Substitutions in a helical minibinder against a transposase IS4-like domain

The site poses a problem of burying nonpolar surface without stranding charge. Its helices are rich in leucine, isoleucine and phenylalanine, while acidic and basic side chains lie around them. A binder has to fit the shape of the former and leave the latter either paired or in water. The target is a transposase IS4-like domain-containing protein from Capnocytophaga, possibly a single domain of it, and the binder has 68 residues.

Target sequence: MSCVQLDGSHTRCRQKGESAGYQARKKAVTTNSIFLCDNKGQMIAMGSPKAGNHNDLYEMEEVLKEILAFLEEAGIEYKGLFLNADAGFDSKSLRDFLESKEIIANIKPNPRNGEQPDVYFDEELYKNRFKIEQANGWLYGYKGLIMRYEYLDVTWIGMLLLGFISKFLKKV

Starting binder sequence: SFEEEALSYLRQLADYATQFLETRRRLIENFDNSGDEEEAERFRAIKDSIRRKMSRTSVKLYYLLENN

Here is the predicted structure of the unmutated complex.
């Protein structure tokens, strides 16, 4: 595994439970679920979901600490790994955090942050980010994941993890 | 065997989800709607423990499948 994709995915909530908030762009109460995906389109892990009224950067360092701890516990080495993320993740603090973990950030620069000539960005490597969009598409083919019915985050996380596992079963 | 280990992780994930749902149901049925801060903290701790176990087990299953 040489490259991973990080992205948030908003799901409309049936009810206002934990980590649920109004997302103006979606005109709905949503939960933002944060996923990590490999370069084969397989979801690896997810962090604590966030209420939909926050952007993708909200508490992202804490979410990544959770994800990285899960990788460590499973014996997955992440030093030297490339991480693709869209412009919604373009922040100095996130780039600094990734550097401190020896992860190479390949985050699309956000035009609203102005010119950043010294920031590393490899457009060809970034094309691999489409793998997490494919993984999201596959995940939402599972009818129980199109809308969040679960009041509690832990049960919603459980549903998403069952979605990850259903793809794993094709390899058994 | 590889298959037996993978099924063991899947059973663990199913058991965690079942345990949480049963525990939550019992707590709701037996508690007054009091707004008790101590109850809220206990519930948060239970939720967080189950969430962490499910996440760890999922990543372990991923690693097992990628190495076989």
């Amino acid at each position: 595994m040489s490259c991973v994709q990080l992205d948030g995915s908003h799901t409309r909530c049936r009810q206002k439970g934990e980590s649920a908030g109004y997302q103006a762009r979606k005109k709905a109460v949503t939960t933002n679920s944060i996923f990590l995906c490999d370069n084969k389109g397989q979801m690896i892990a997810m962090g604590s979901p966030k209420a939909g009224n926050h952007n993708d950067l909200y508490e992202m360092e804490e979410v990544l600490k959770e994800i990285l701890a899960f990788l460590e516990e499973a014996g997955i080495e992440y030093k030297g790994l490339f991480l693709n993320a869209d412009a919604g993740f373009d922040s100095k603090s996130l780039r600094d955090f990734l550097e401190s973990k020896e992860i190479i950030a390949n985050i699309k620069p956000n035009p609203r942050n102005g010119e950043q000539p010294d920031v590393y960005f490899d457009e060809e490597l970034y094309k691999n980010r489409f793998k997490i969009e494919q993984a999201n598409g596959w995940l939402y083919g599972y009818k129980g994941l199109i809308m969040r019915y679960e009041y509690l985050d832990v049960t919603w996380i459980g549903m998403l993890l069952l979605g990850f596992i259903s793809k794993f079963l094709k390899k058994v | 065997s590889f298959e037996e280990e993978a099924l063991s992780y899947l059973r663990q994930l199913a058991d965690y989800a079942t345990q949480f749902l049963e525990t939550r149901r019992r707590l709701i049925e037996n508690f007054d709607n009091s707004g008790d801060e101590e109850e809220a903290e206990r519930f948060r701790a239970i939720k967080d423990s189950i969430r962490r176990k499910m996440s760890r087990t999922s990543v372990k299953l991923y690693y097992l499948l990628e190495n076989n």

All structures and changes in binding come from a computational model that assesses predicted interfaces, and none is measured. Every substitution is in the binder, and each design is compared with the baseline, meaning the best design up to that point. The first baseline is the starting sequence, which the model cannot place reliably on the target.

For the Tyr62 to Ile design, binding probably deteriorates. The substitution replaces an aromatic ring and its hydroxyl with a shorter, branched side chain in the second helix. Neither version has a dependable pose, so the loss cannot be traced to a contact. Tyr62 stays.

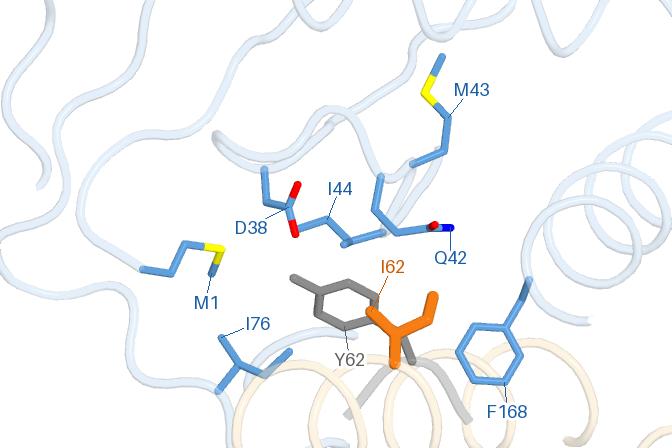
Tyr62 to Ile near target Asp38, Gln42, Ile44 and Ile76, with the old side chain gray, the new one orange and target residues blue. These views use one predicted model apiece and draw its polar contacts as dashes; the text goes by what most predictions agree on, which may be fewer bonds.

Binding by the Ile28 to Asn design is predicted to resemble that of the baseline. Making this first-helix position polar leaves the placement just as uncertain, and the substitution is not kept.

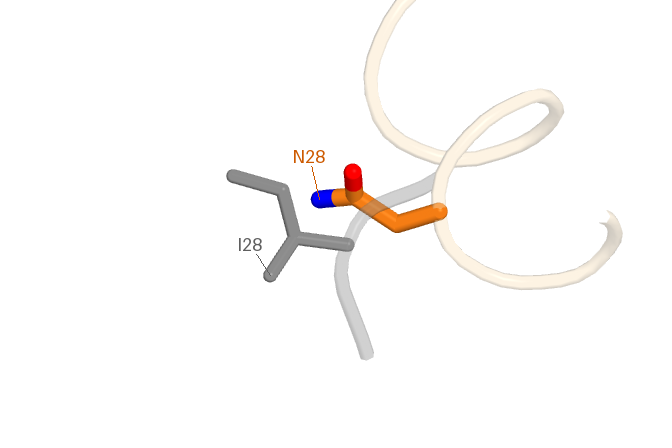
Ile28 to Asn, with no target residue close enough to be drawn.

If we introduce Ala6 to Leu, the model shows steady binding. The extra nonpolar bulk near the start of the first helix does not settle the binder on the target, and Ala6 remains.

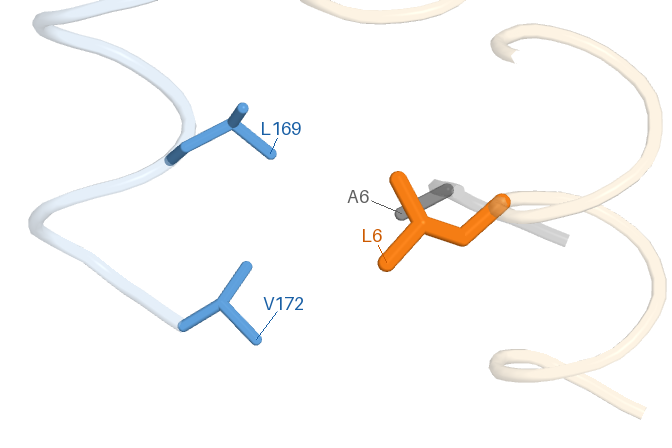
Ala6 to Leu, with target Leu169 and Val172.

The computed effect of Tyr63 to Phe together with Glu66 to Gln is unfavorable. The pair removes a hydroxyl and a negative charge from the end of the second helix. With the pose still unresolved, this design alone cannot show which removal matters. Both are dropped.

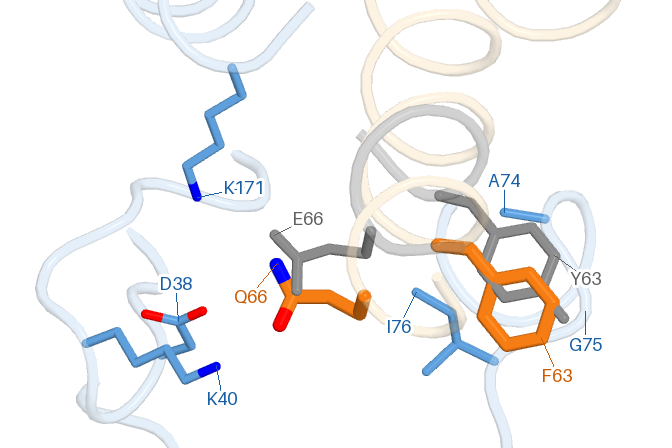
Tyr63 to Phe and Glu66 to Gln, with target Asp38, Lys40, Ala74 and Ile76.

Against the baseline, Met54 to His with Leu65 to Val is predicted to bind worse. In the second helix, a flexible nonpolar side chain becomes a polar ring and a leucine is shortened. Lost hydrophobic surface is a plausible cause, but there are no reliable contacts to confirm it. Neither substitution is kept.

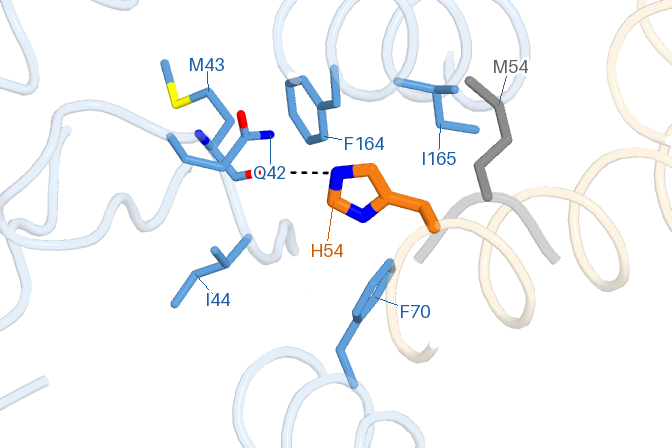
Met54 to His, with the old binder laid onto the new pose, near target Ile44, Phe70, Phe164 and Ile165.

If Ser55 to Lys is engineered into the binder, the target is expected to find it a looser partner. This second-helix position gains both length and positive charge, and the uncertain pose does not distinguish their effects. Ser55 is retained.

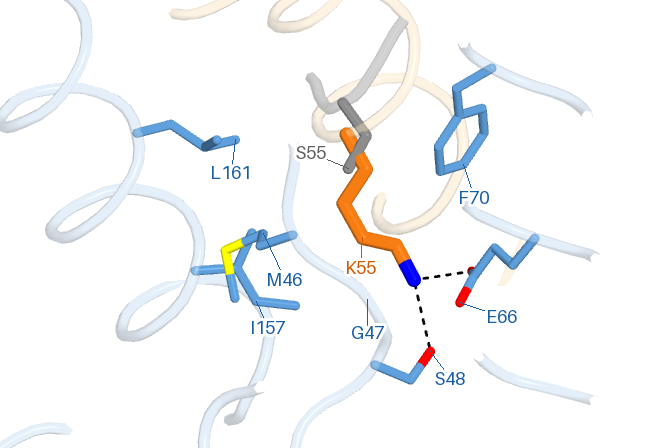
Ser55 to Lys, with target Phe70, Ile157 and Leu161.

For the Ile50 to Val design, binding probably persists unchanged. Trimming one carbon from this second-helix side chain is a conservative step that yields no defined interface, and it is not adopted.

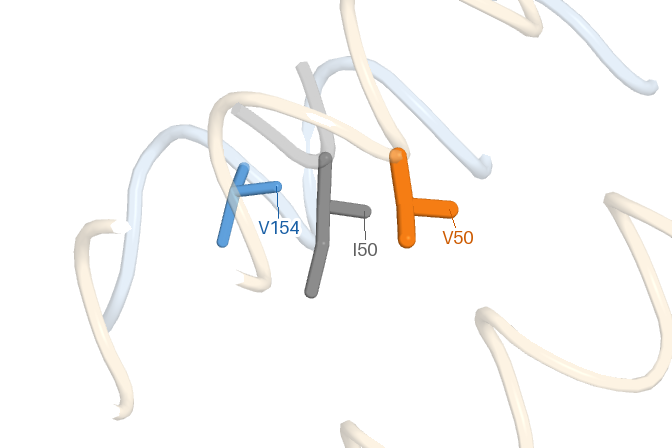
Ile50 to Val, with target Val154.

Binding by the design with Glu66 to Gln alone is predicted to be about that of the baseline, again without a dependable pose. The earlier loss with Phe63 and Gln66 therefore seems to come from Phe63 or from the combination. Glu66 stays.

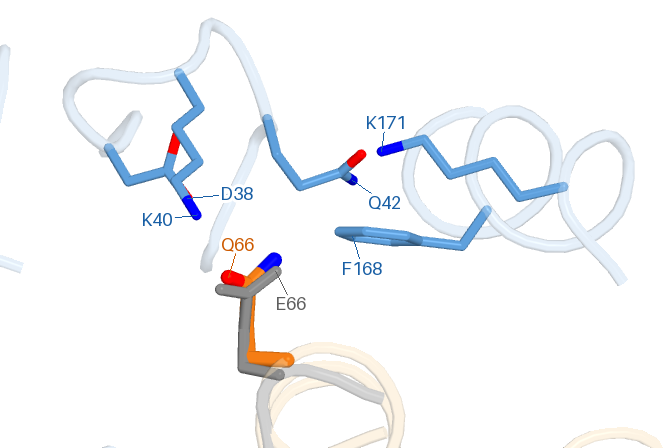
Glu66 to Gln, with target Asp38, Lys40 and Lys171.

If we introduce Leu21 to Ser and Ser55 to Tyr, we see looser predicted binding. The first helix loses a nonpolar side chain while the second gains a bulky ring. The placement remains unreliable and the two effects cannot be separated, so the starting sequence is still the baseline.

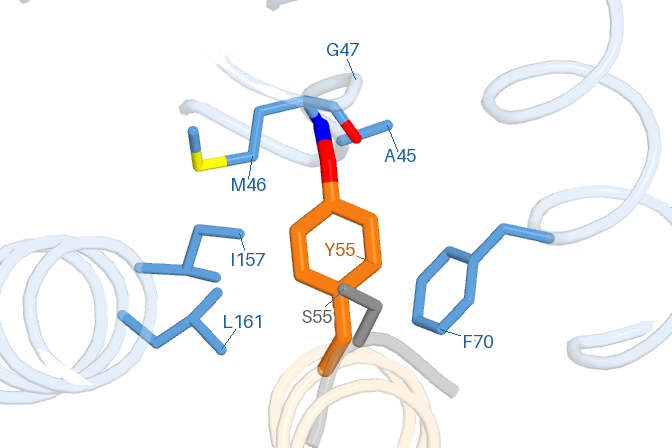
Ser55 to Tyr, with target Phe70, Ile157 and Leu161.

The computed effect of Ser58 to Trp is favorable, and the binder now takes a defined position. From the second helix, Trp58 lies against target Leu161, Phe164, Ile165 and Phe168 and hydrogen bonds to the target backbone at Met43 and Ile44. Tryptophan offers a broad nonpolar face together with a ring NH, which suits a hydrophobic patch bordered by available backbone. It probably anchors the binder in a way serine cannot. This design becomes the baseline.

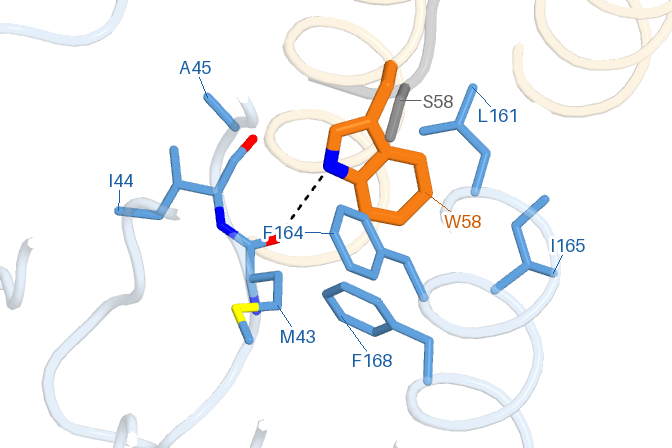
Ser58 to Trp, with target Met43, Ile44, Leu161, Phe164, Ile165 and Phe168.

Against this baseline, Leu10 to Glu with Tyr63 to Ala is predicted to bind better. In the first helix, Leu10 only grazes target Ile165, and Glu10 has no persistent target contact. In the second, Ala63 rests on target Ile76 as the tyrosine does, so that contact needs no ring. Binder Phe20 gains target Leu162, while binder Met54 loses target Leu161 and binder Tyr62 loses target Phe168. The helices may be settling differently, but neither substitution can be credited alone. Both are carried forward.

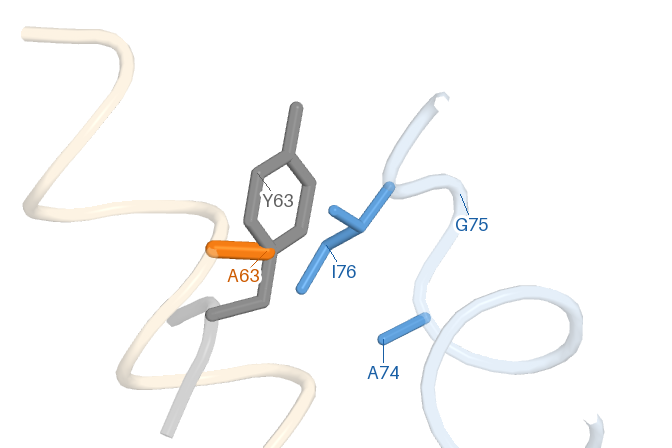
Tyr63 to Ala, with target Ala74, Gly75 and Ile76.

If Arg51 to Trp and Lys60 to Glu are engineered into the binder, the target is expected to find it a far looser partner. In the baseline, Arg51 lies against target Ile157 and Leu161, and Lys60 against target Ala74. With both second-helix residues replaced, the defined pose is lost. A rigid ring may not fit where the flexible arginine does, or Glu60 may be repelled by target Glu73, next to Ala74. Both are discarded.

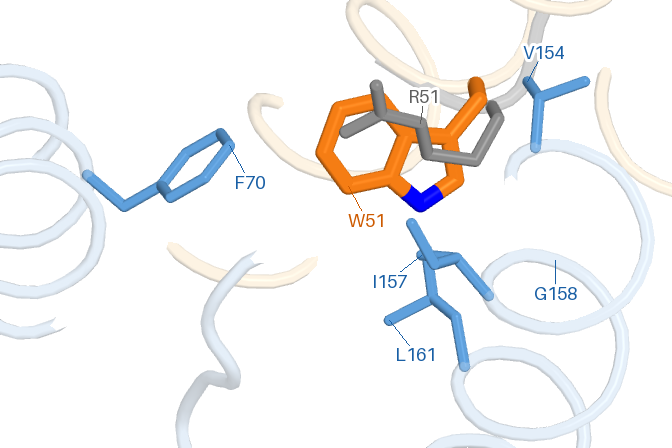
Arg51 to Trp, with target Phe70, Val154, Ile157 and Leu161.

For the Ser55 to Phe design, binding probably deteriorates sharply. The ring touches target Phe70 and Leu161, the same partners as the serine. Farther along the helix, binder Arg56, Lys60 and Tyr62 lose target Phe70, Ala74 and Asp38, respectively, although binder Leu61 gains target Phe168. The likely reading is that there is little room here and a large side chain displaces the helix. That also fits the earlier losses in the Lys55 and Tyr55 designs. Ser55 stays.

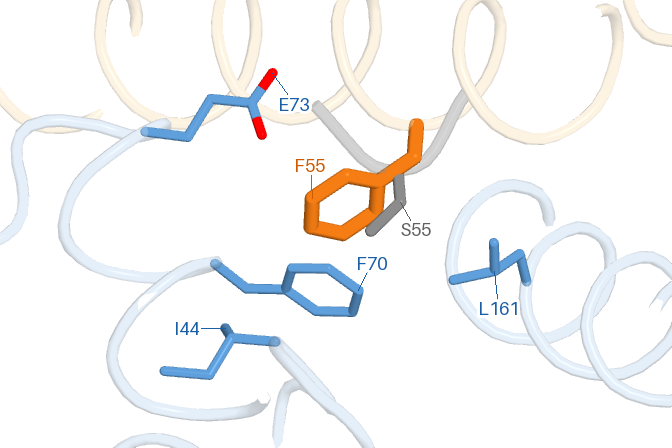
Ser55 to Phe, with target Ile44, Phe70, Glu73 and Leu161.

Binding by the design with Lys60 to Tyr and Glu66 to Arg is predicted to trail the baseline by a wide margin. Tyr60 keeps the contact with target Ala74 and adds target Glu73. Glu66 forms a salt bridge with target Lys40, despite the like charge of target Asp38 nearby, whereas Arg66 gives this up and lies against target Met1. Binder Lys47 gains target Thr155, but binder Arg51 and Ser55 leave target Leu161 and binder Arg56 leaves target Phe70. The charge reversal and the new ring could each contribute, and neither is kept.

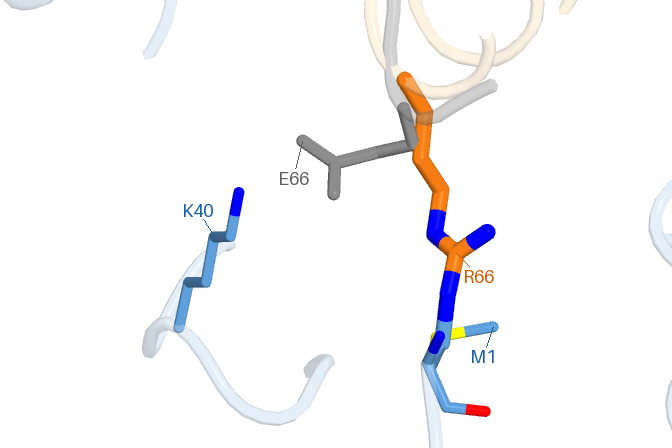
Glu66 to Arg, with target Met1 and Lys40.

If we introduce Lys47 to Leu, we see much tighter predicted binding. Early in the second helix, Lys47 merely brushes target Val154 and Thr155, while Leu47 sits against Val154. Leucine can cover a valine without the cost of drawing a charge out of water, which may explain the gain. Binder Met54 and Trp58 also regain target Leu161 and Phe164, respectively. Binder Arg24 loses target Met159, and binder Arg51 and Ser55 lose target Leu161, evidently at an acceptable price. This design becomes the baseline.

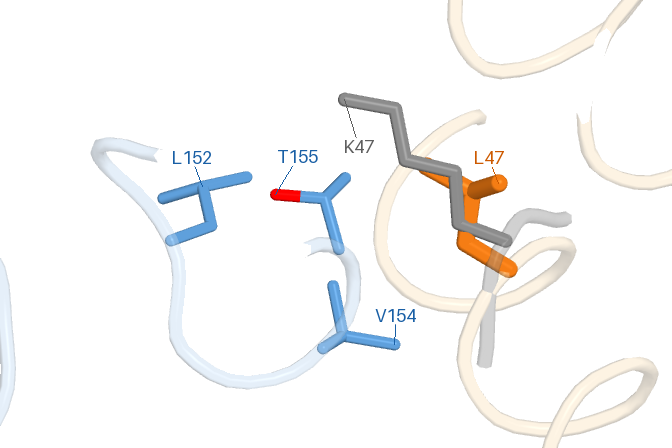
Lys47 to Leu, with target Leu152, Val154 and Thr155.

The computed effect of Trp58 to Ser together with Val59 to Ala is strongly unfavorable. Ser58 keeps target Ile165 but gives up Gln42, Phe164, Phe168 and the hydrogen bond to the Ile44 backbone. Val59 spans target Phe70, Leu71 and Ala74, whereas Ala59 reaches only Phe70. The salt bridge from binder Glu66 to target Lys40 also breaks. New contacts from binder Glu10, Leu13 and Met54 apparently cannot make up for shrinking both neighbors, and the baseline stands.

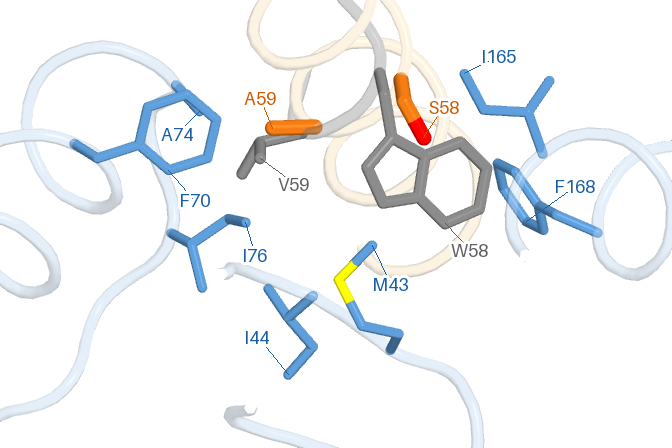
Trp58 to Ser and Val59 to Ala, with target Ile44, Phe70, Ala74, Ile165 and Phe168.

Against the baseline, Trp58 to Ser alone is predicted to bind worse. The serine again retains only target Ile165 and loses the backbone hydrogen bond. Binder Met54 and Leu61 pick up target Ile165 and Phe168, respectively, but seem not to replace the ring. The loss is smaller than when Ala59 is also present, which suggests that Val59 makes its own contribution. Trp58 stays.

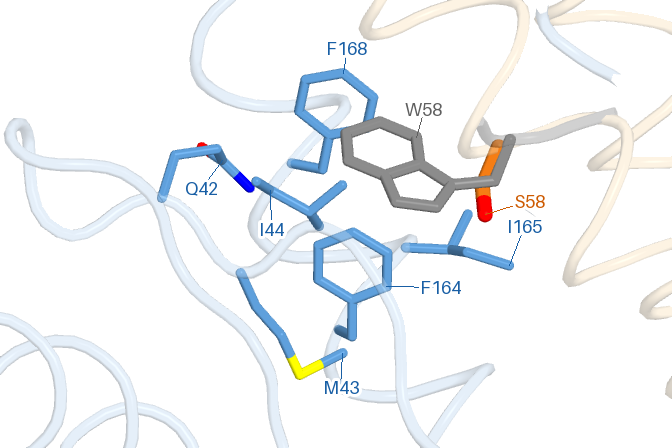
Trp58 to Ser, with target Gln42, Ile44, Phe164, Ile165 and Phe168.

The best design overall carries Leu10 to Glu, Lys47 to Leu, Ser58 to Trp and Tyr63 to Ala. It is predicted to bind far better than the starting sequence, and its interface is modelled with confidence.

Final binder sequence: SFEEEALSYERQLADYATQFLETRRRLIENFDNSGDEEEAERFRAILDSIRRKMSRTWVKLYALLENN

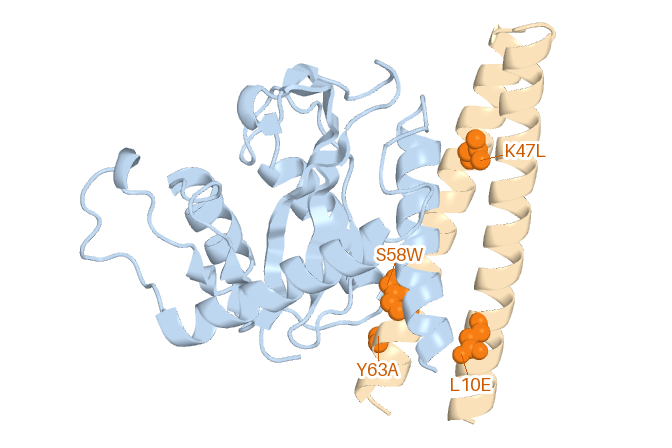
The final complex, with the target pale blue, the binder pale orange and side chains that differ from the start as orange spheres.

The predictions favor a binder whose second helix carries most of the interface. Position 58 is best served by tryptophan, covering target Phe164, Ile165 and Phe168 while hydrogen bonding to the Ile44 backbone. Position 47 favors leucine over lysine against target Val154, and position 59 favors valine over alanine against target Phe70, Leu71 and Ala74. Serine suits position 55, and alanine is enough at position 63.

Other contacts in the final model are less directly tested. Binder Met54 covers target Leu161 and Leu162, and binder Tyr62 touches target Ile44 and Ile76 and hydrogen bonds to Asp38. From the first helix, Leu13 meets target Ile165, and Phe20 and Leu21 meet target Leu162. Around the edge, binder Arg24, Arg44, Arg56 and Glu66 form salt bridges with target Glu150, Glu18, Glu73 and Lys40, respectively.

The predictions argue against enlarging position 55, shrinking positions 58 and 59, and combining Trp51 with Glu60 or Tyr60 with Arg66. On this surface they favor nonpolar side chains sized to the space available, with charged ones left at the margin beside opposite charges.